The binder covers a surface made of helices, strands and loops, where hydrophobic side chains lie among charged ones. This surface belongs to a VapC family toxin from a type II toxin-antitoxin system of an unclassified Pseudomonas, and the binder is a nanobody with three binding loops, CDR1 to CDR3. All structures and binding outcomes here are computed predictions, and none comes from an experiment.

Target sequence: MVRSLFDTNILIDHLSGRPLAEQVIHAAHRPMISLITYMEVLVGAGDAKEADTLRHWMGQQFEVVPVSLDIAHEAVLLRQQRRIKLPDAIIWASARLAGAVLVTRNTKDFPETELGVRVQYHL

Starting binder: EVQLVESGGGLVQPGGSLTLSCAASGFTSRPYFMAWYRQAPGKKRELVAFINNNGNPDYMDSVKGRFTISRDNAKNSVYLQMNSLRAEDTAVYYCAASPLGIPRVSWGQGTLVTVSS

Predicted structure:
Amino acid sequence: MVRSLFDTNILIDHLSGRPLAEQVIHAAHRPMISLITYMEVLVGAGDAKEADTLRHWMGQQFEVVPVSLDIAHEAVLLRQQRRIKLPDAIIWASARLAGAVLVTRNTKDFPETELGVRVQYHL
Amino acid sequence: EVQLVESGGGLVQPGGSLTLSCAASGFTSRPYFMAWYRQAPGKKRELVAFINNNGNPDYMDSVKGRFTISRDNAKNSVYLQMNSLRAEDTAVYYCAASPLGIPRVSWGQGTLVTVSS
């Protein structure tokens, strides 16, 4: 069963109470996030108590994928070829190196026609 | 240059079976994803099945239980076993690969599958 790696916006949608985001996270087999997503979610915390809650939740719900040199190399190629921002390139590269499907709602940067990209919902 | 060569297409009756093969070459590293797409006349090309480097597959809903994707990493090949074929499966089937170091989907030229009485 192929694993899913979620982009940051899916987590933000879940934290905003959107039912579709909760459904796709709950249905995933051994869900993953990039270290970049982990960092981006924590940057949005309003205080230390919220940050602690977010760290606990992400640590319980996801495998957090560190940024290896192999991931960094692939991210550079994606950035150059696709002209997407580097954080998004690292997230995508993390999914590719893990053999996981990238789950997103961002069709601008991650077209549905790309192999290994799954668009679960649109806003 | 990456090359993907499909084979195994043909004419088959409803309820019949076919096996599609795709041989890939020109990669410097093993493809992380390999896939089959299809395009019926007047329709957009659609993903049928894909398989990752670890052999884990996924399928579109209409082919689950009838089609099986598999790969042979030593041969850089991907296969699609199609069973219980229906007229709606008639299409040109395309092999696709998405390797590391070449972050673009590479496409084969396609093989025609016709399901007809």

Numbering is sequential along each chain, with no antibody scheme applied. Every change is made in the binder, on the best design so far.

## Mutant 1: position 32

We begin by changing tyrosine 32 to leucine in CDR1, where the ring rests against target Arg96 and Leu97. The resulting complex is predicted to be about as tight as the starting one.

Leu32 keeps only the contact with target Arg96, suggesting that the ring is dispensable here. The starting design stays.

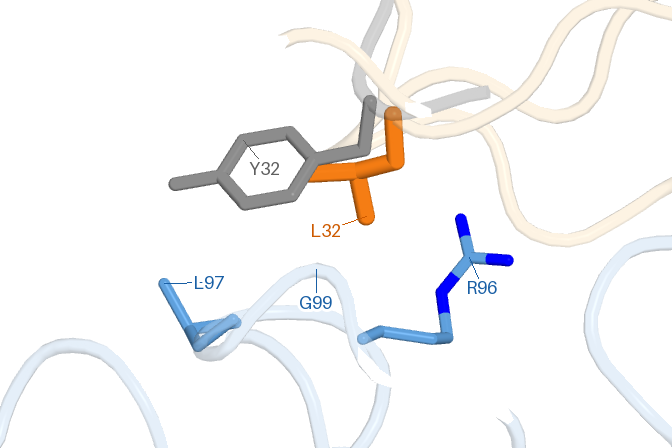
Tyrosine 32 to leucine, with the old side chain gray, the new one orange, and target Arg96, Leu97 and Gly99 blue. Here and below, any dashes link polar atoms that lie close in one sampled model; the text counts only contacts that most of the models share.

## Mutant 2: position 105

In CDR3, Val105 lies against target Leu115. Changing valine 105 to threonine yields a binder predicted to be tighter, and we carry it forward.

Thr105 preserves that packing and adds hydrogen bonds to target Glu114 and the backbone of Leu115. Threonine has nearly valine's shape but carries a hydroxyl, so it probably satisfies polar partners without disturbing the fit.

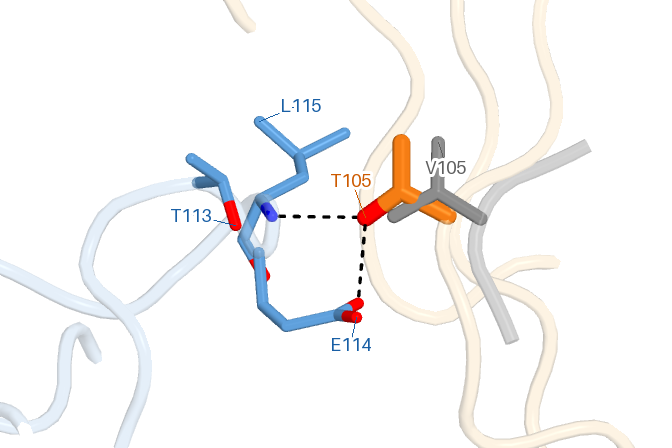
Valine 105 to threonine, beside target Glu114 and Leu115.

## Mutant 3: position 35

Next is alanine 35 to serine, at a CDR1 position touching target Leu115. This mutant's predicted binding falls far below the best design so far.

No reliable binding arrangement emerges. A plausible cause is the cost of burying a hydroxyl against a hydrophobic side chain.

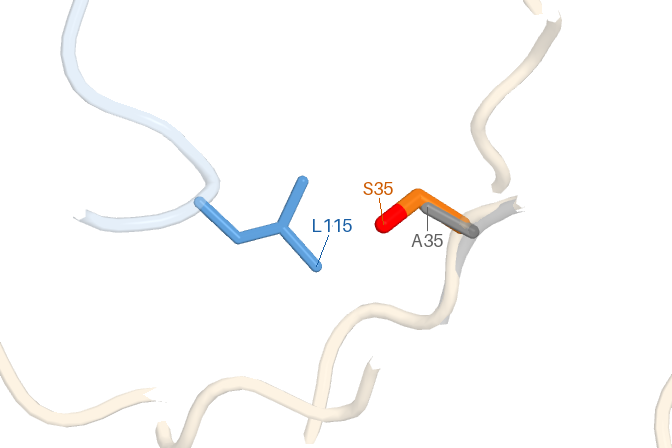
Alanine 35 to serine, overlaid on the earlier pose beside target Leu115.

## Mutant 4: positions 33, 96 and 98

This mutant combines phenylalanine 33 to isoleucine, alanine 96 to tyrosine and serine 98 to phenylalanine. Binder Phe33 covers target Val2, Ala100, Val101, Leu115 and Gly116. In CDR3, Ala96 grazes target Leu115, while Ser98 packs against it and hydrogen-bonds to target Arg96. The complex is predicted to be far looser.

The binder cannot be placed with confidence. Two added rings may crowd target Leu115, but the three effects are not separable here.

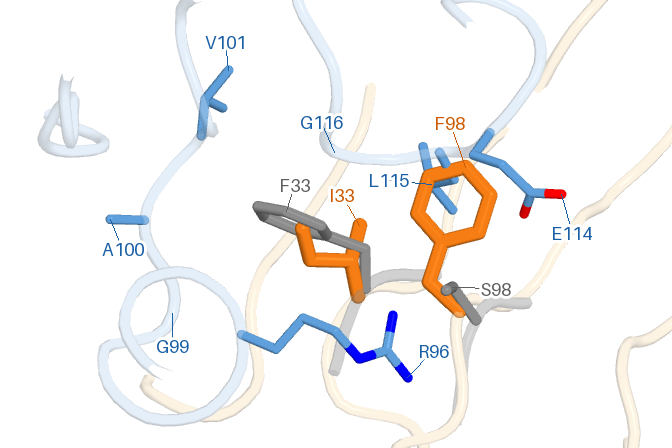
Phenylalanine 33 to isoleucine and serine 98 to phenylalanine, overlaid on the earlier pose near target Arg96, Val101 and Leu115.

## Mutant 5: position 105

Binder Thr105 hydrogen-bonds to target Glu114 and Leu115. Changing threonine 105 to arginine yields a far weaker predicted binder.

There is no dependable pose to inspect. Although arginine could attract the glutamate, it is probably too long to reproduce threonine's close fit.

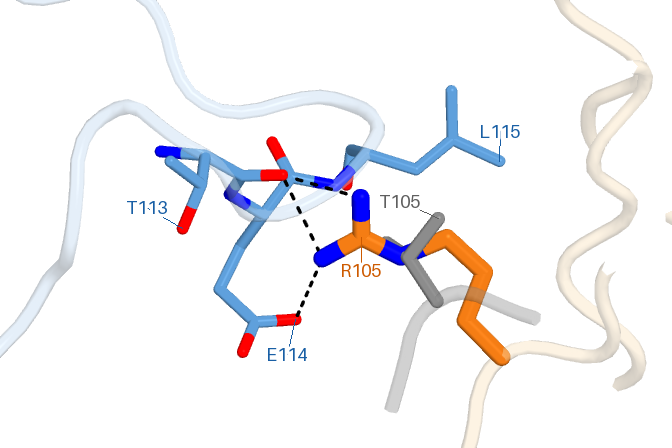
Threonine 105 to arginine, near target Glu114 and Leu115.

## Mutant 6: positions 100, 104 and 105

Here CDR3 takes leucine 100 to aspartate, arginine 104 to glutamate and threonine 105 to lysine. The leucine contacts target Arg96 and Leu97, the arginine sits near the similarly charged target Arg82, and the threonine bonds to target Glu114 and Leu115. Predicted binding greatly underperforms the best design so far.

The pose is again uncertain. Losing threonine's hydrogen bonds may contribute, as may any of the altered charges.

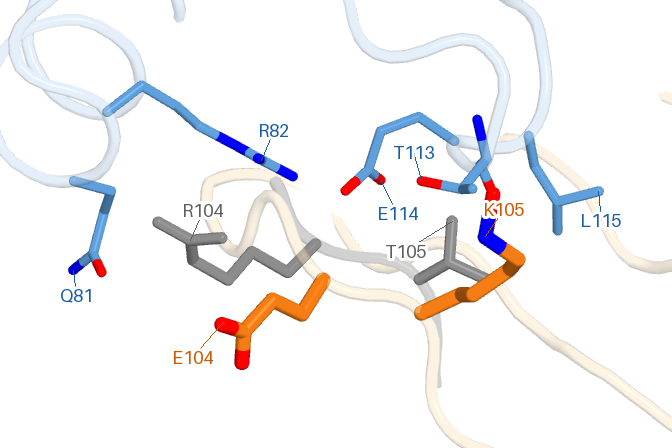
Threonine 105 to lysine and arginine 104 to glutamate, near target Arg82, Glu114 and Leu115.

## Mutant 7: position 101

We change glycine 101 to leucine, where the CDR3 backbone hydrogen-bonds to target Glu74. The complex is expected to be looser.

The bond survives and Leu101 adds packing against target Leu77, so contacts do not explain the loss. Perhaps the loop needs a backbone shape that glycine adopts more easily.

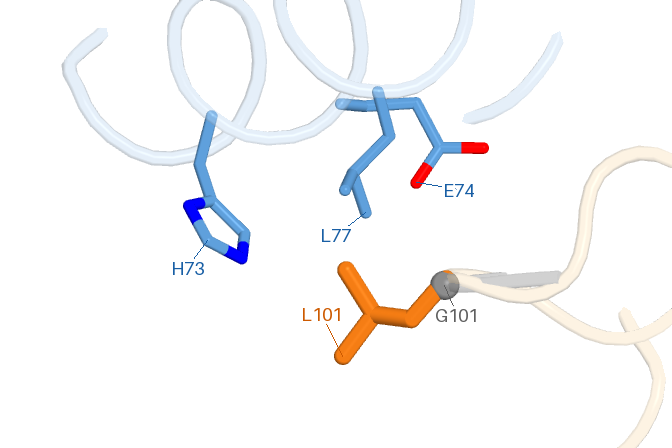
Glycine 101 to leucine, beside target Glu74 and Leu77.

## Mutant 8: position 104

Binder Arg104 holds its positive charge close to target Arg82. Changing arginine 104 to glycine yields a binder predicted to be far looser.

Gly104 gains a backbone hydrogen bond to target Glu114, but binder Pro103 and Thr105 lose theirs to target Arg82 and Glu114, respectively. Glycine's flexibility may unsettle the loop, outweighing any relief from repulsion.

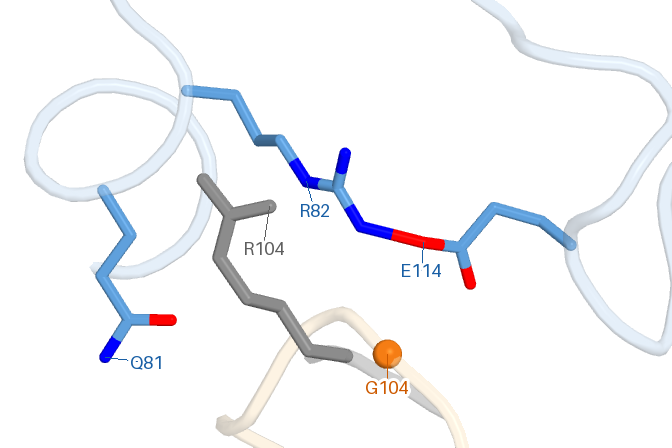
Arginine 104 to glycine, near target Gln81, Arg82 and Glu114.

## Mutant 9: position 33

Now phenylalanine 33 to isoleucine comes alone, replacing the CDR1 ring that spans target Val2, Ala100, Val101, Leu115 and Gly116. Computed binding trails the best design so far by a wide margin.

Ile33 reaches only target Leu115. A smaller, branched side chain apparently cannot cover this patch as a flat ring does.

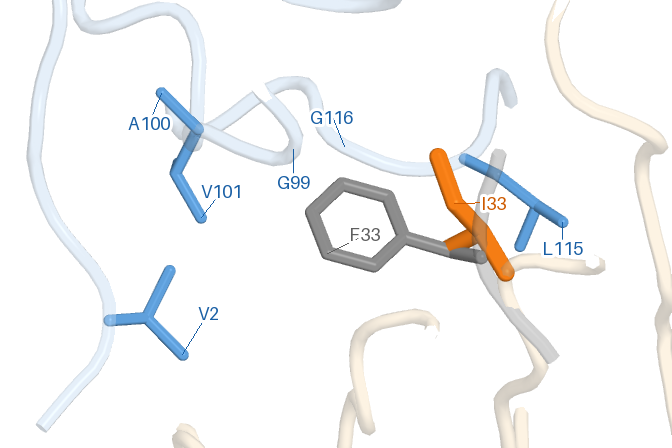
Phenylalanine 33 to isoleucine, among target Val2, Ala100, Val101 and Leu115.

## Mutant 10: positions 56, 99 and 100

The changes are asparagine 56 to valine, proline 99 to tyrosine and leucine 100 to asparagine. In CDR2, Asn56 touches target Val2. In CDR3, the Pro99 backbone bonds to target Arg96, and Leu100 leans on target Arg96 and Leu97. The complex is predicted to be about equally tight, and the changes are not kept.

Val56 contacts target Met1 and Val2, Tyr99 retains the backbone bond, and Asn100 loses the packing. Binder Tyr32 gains a hydrogen bond to target Glu74, while binder Asp58 loses its salt bridge. Gains and losses may cancel.

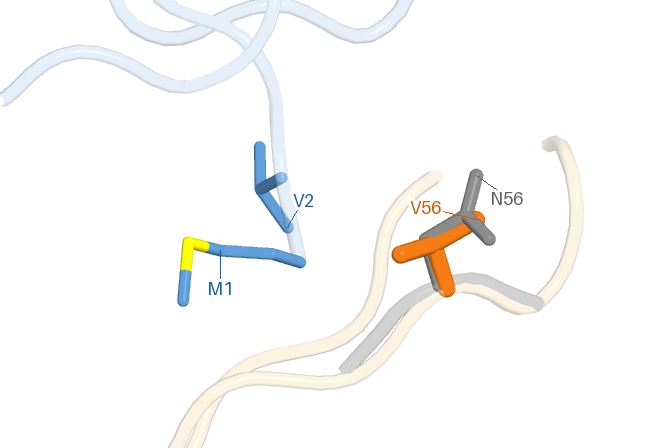
Asparagine 56 to valine, beside target Met1 and Val2.

## Mutant 11: positions 32, 100 and 104

We combine tyrosine 32 to phenylalanine, leucine 100 to tyrosine and arginine 104 to glycine. Binder Tyr32 currently touches target Arg96 and Gly99, the leucine touches target Arg96 and Leu97, and the arginine neighbors target Arg82. Together the changes yield a much looser predicted binder.

Phe32 meets target Glu74, Arg96 and Leu97, but Tyr100 and Gly104 make only glancing contact. The backbone bonds lost in mutant 8 vanish again, so the glycine could suffice to explain the result.

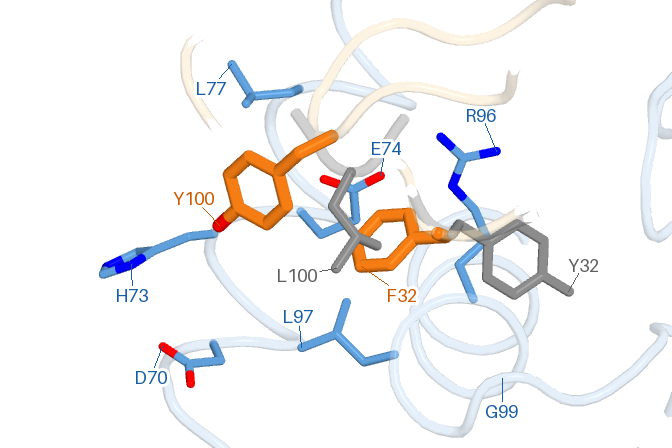
Tyrosine 32 to phenylalanine and leucine 100 to tyrosine, near target Glu74, Arg96 and Leu97.

## Mutant 12: position 58

In CDR2, Asp58 forms a salt bridge with target Arg118. With aspartate 58 to valine, predicted binding falls well short of the best design so far.

Val58 packs against target Val2, but this hydrophobic contact seems a poor exchange for the charge pair.

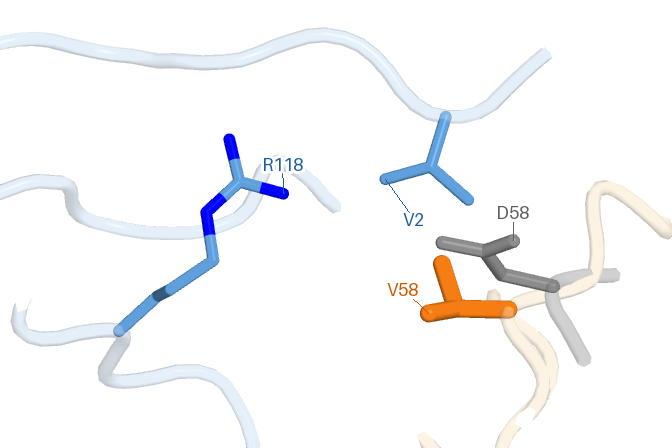
Aspartate 58 to valine, near target Val2 and Arg118.

## Mutant 13: position 100

We change leucine 100 to glutamate, replacing a side chain that rests on target Arg96 and Leu97. The modelled complex is far looser.

Glu100 makes a backbone hydrogen bond to target Arg96 but loses the packing, and binder Tyr32 and Phe33 shed some contacts. Since asparagine is tolerated in mutant 10, albeit with other changes, negative charge near target Glu74 may matter more than the missing leucine.

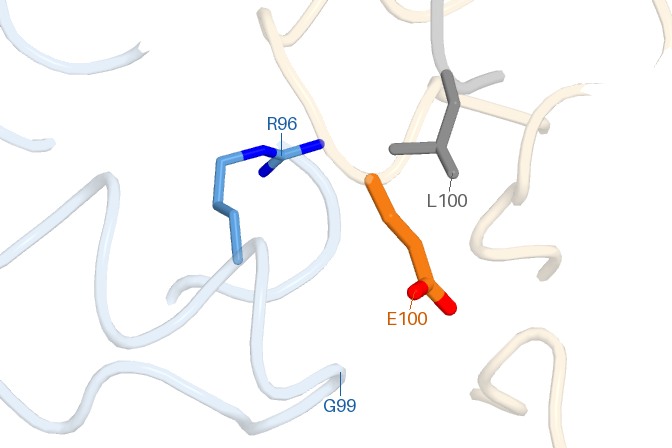
Leucine 100 to glutamate near target Arg96 and Gly99, with the old binder overlaid on the new pose.

## Mutant 14: position 104

We return to the binder arginine beside target Arg82. Changing arginine 104 to glutamine yields a binder expected to be looser.

Gln104 only brushes target Gln81, Arg82 and Glu114, and no lost bond explains the drop. The penalty is smaller than glycine's, suggesting that a long side chain helps support the loop.

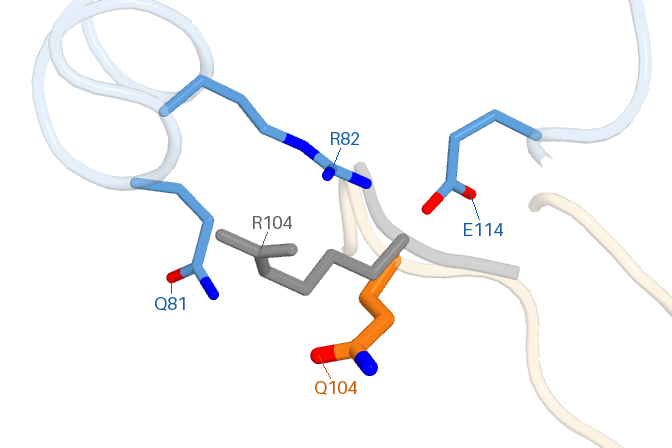
Arginine 104 to glutamine, near target Gln81, Arg82 and Glu114.

## Mutant 15: position 58

Next comes aspartate 58 to glutamate, at the salt bridge to target Arg118. Its predicted binding outperforms the best design so far, and the change joins Thr105.

Glu58 keeps the bridge and also packs against target Val2. The extra methylene probably lets it combine the contacts that aspartate and valine offer separately.

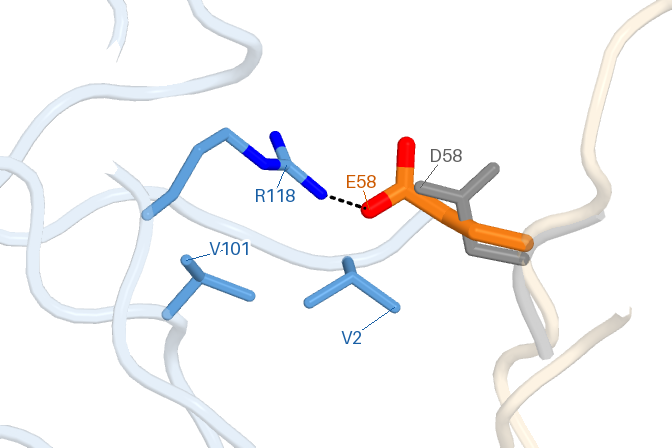
Aspartate 58 to glutamate, near target Val2, Val101 and Arg118.

## Mutant 16: positions 32, 57 and 99

This mutant has tyrosine 32 to phenylalanine, proline 57 to alanine and proline 99 to isoleucine. Binder Tyr32 now touches target Arg96 and bonds to the backbone of target Leu115. Binder Pro57 grazes target Val2, and binder Pro99 makes a backbone bond to target Arg96. The complex is predicted to be tighter, and all three changes are kept.

Phe32 and Ile99 maintain the contacts with target Arg96, Ala57 remains marginal, and binder Arg104 gains a hydrogen bond to the backbone of target Gln81. Removing two prolines may let the loops settle, but no single change can be credited.

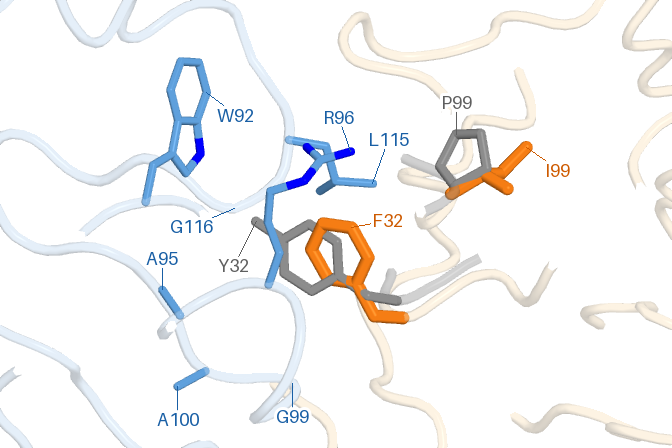
Tyrosine 32 to phenylalanine and proline 99 to isoleucine, near target Arg96, Gly99 and Leu115.

## Mutant 17: position 54

In CDR2, Asn54 has no consistent contact with the target. Changing asparagine 54 to aspartate yields a binder predicted to be equivalent, and it is not kept.

Asp54 also lacks a steady partner, which probably explains why its charge matters little.

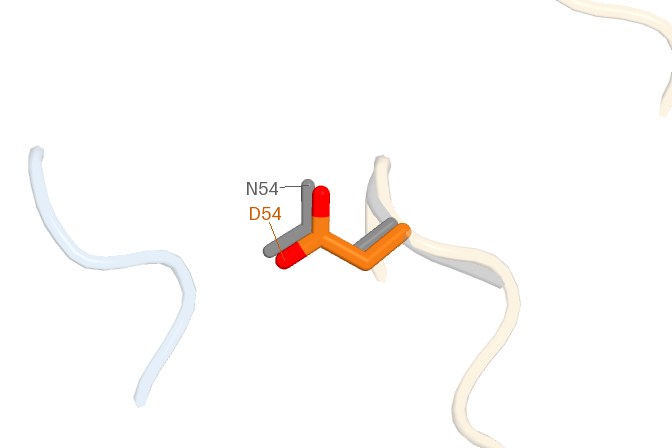
Asparagine 54 to aspartate, with no target residue close enough to draw.

## Mutant 18: positions 58, 101 and 105

We combine glutamate 58 to asparagine, glycine 101 to tyrosine and threonine 105 to tyrosine. The glutamate engages target Val2 and Arg118, the glycine bonds to target Glu74, and the threonine to target Glu114 and Leu115. Predicted binding is far below the best design so far.

No trustworthy pose results. The lost charge and the two bulky rings could each contribute.

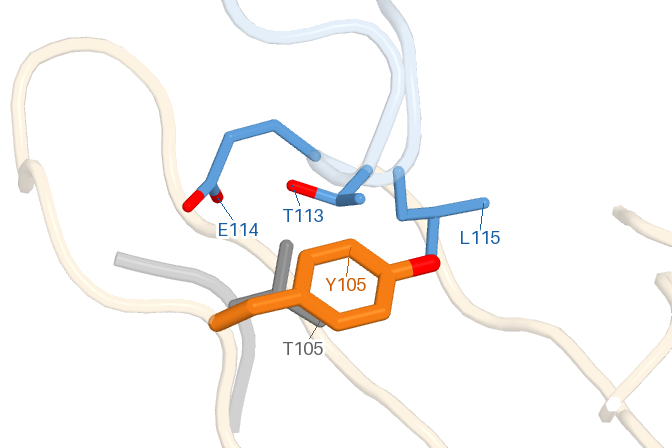
Threonine 105 to tyrosine, overlaid on the earlier pose near target Glu114 and Leu115.

## Mutant 19: position 104

We revisit arginine 104 to glycine, now that the arginine bonds to target Gln81 and packs against target Arg82. The complex is predicted to be far looser.

Gly104 scarcely reaches the target, and binder Pro103 again loses its backbone bond to target Arg82. This supports the idea that arginine steadies its neighbors.

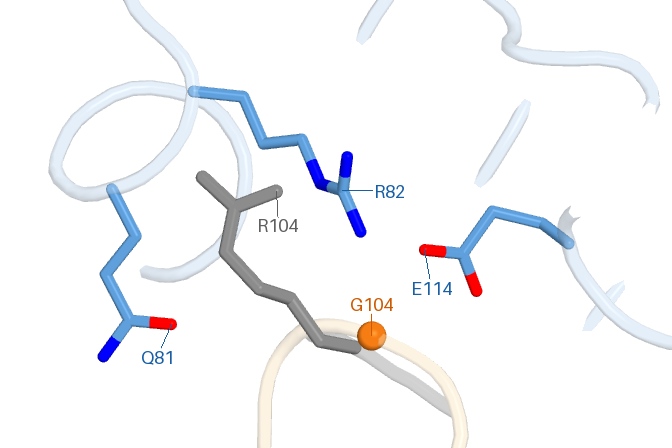
Arginine 104 to glycine, beside target Gln81, Arg82 and Glu114.

## What the predictions favor

The best design overall is mutant 16, which carries Phe32, Ala57, Glu58, Ile99 and Thr105. It is predicted to bind far better than the start, with a confidently modelled interface.

Final binder: EVQLVESGGGLVQPGGSLTLSCAASGFTSRPFFMAWYRQAPGKKRELVAFINNNGNAEYMDSVKGRFTISRDNAKNSVYLQMNSLRAEDTAVYYCAASILGIPRTSWGQGTLVTVSS

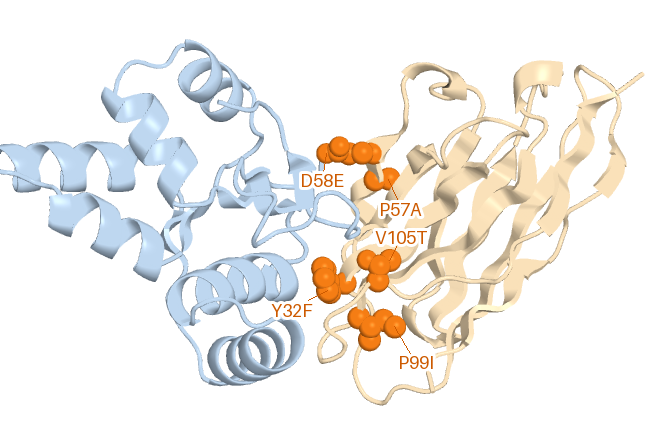
The final complex, with the target pale blue, the binder pale orange and the changed side chains as orange spheres.

The predictions favor a hydrophobic cover over target Leu115, Val101 and Val2, supplied by binder Phe33, Ala35, Tyr37 and Phe50. Position 33 does best with its aromatic ring and position 35 with a small nonpolar group. Beside this patch, position 58 favors an acid facing target Arg118, preferably glutamate.

Along CDR3, they favor preserving the binder's backbone hydrogen bonds to target Glu74, Arg82, Arg96 and Glu114. Leucine suits position 100, glycine 101, and the small, polar threonine 105. Arginine is preferred at 104 despite the like charge nearby. Binder positions 32 and 54 appear more forgiving.

The predictions argue against a hydroxyl at binder position 35, a negative charge at 100, added bulk at 101 or 105, and glycine at 104.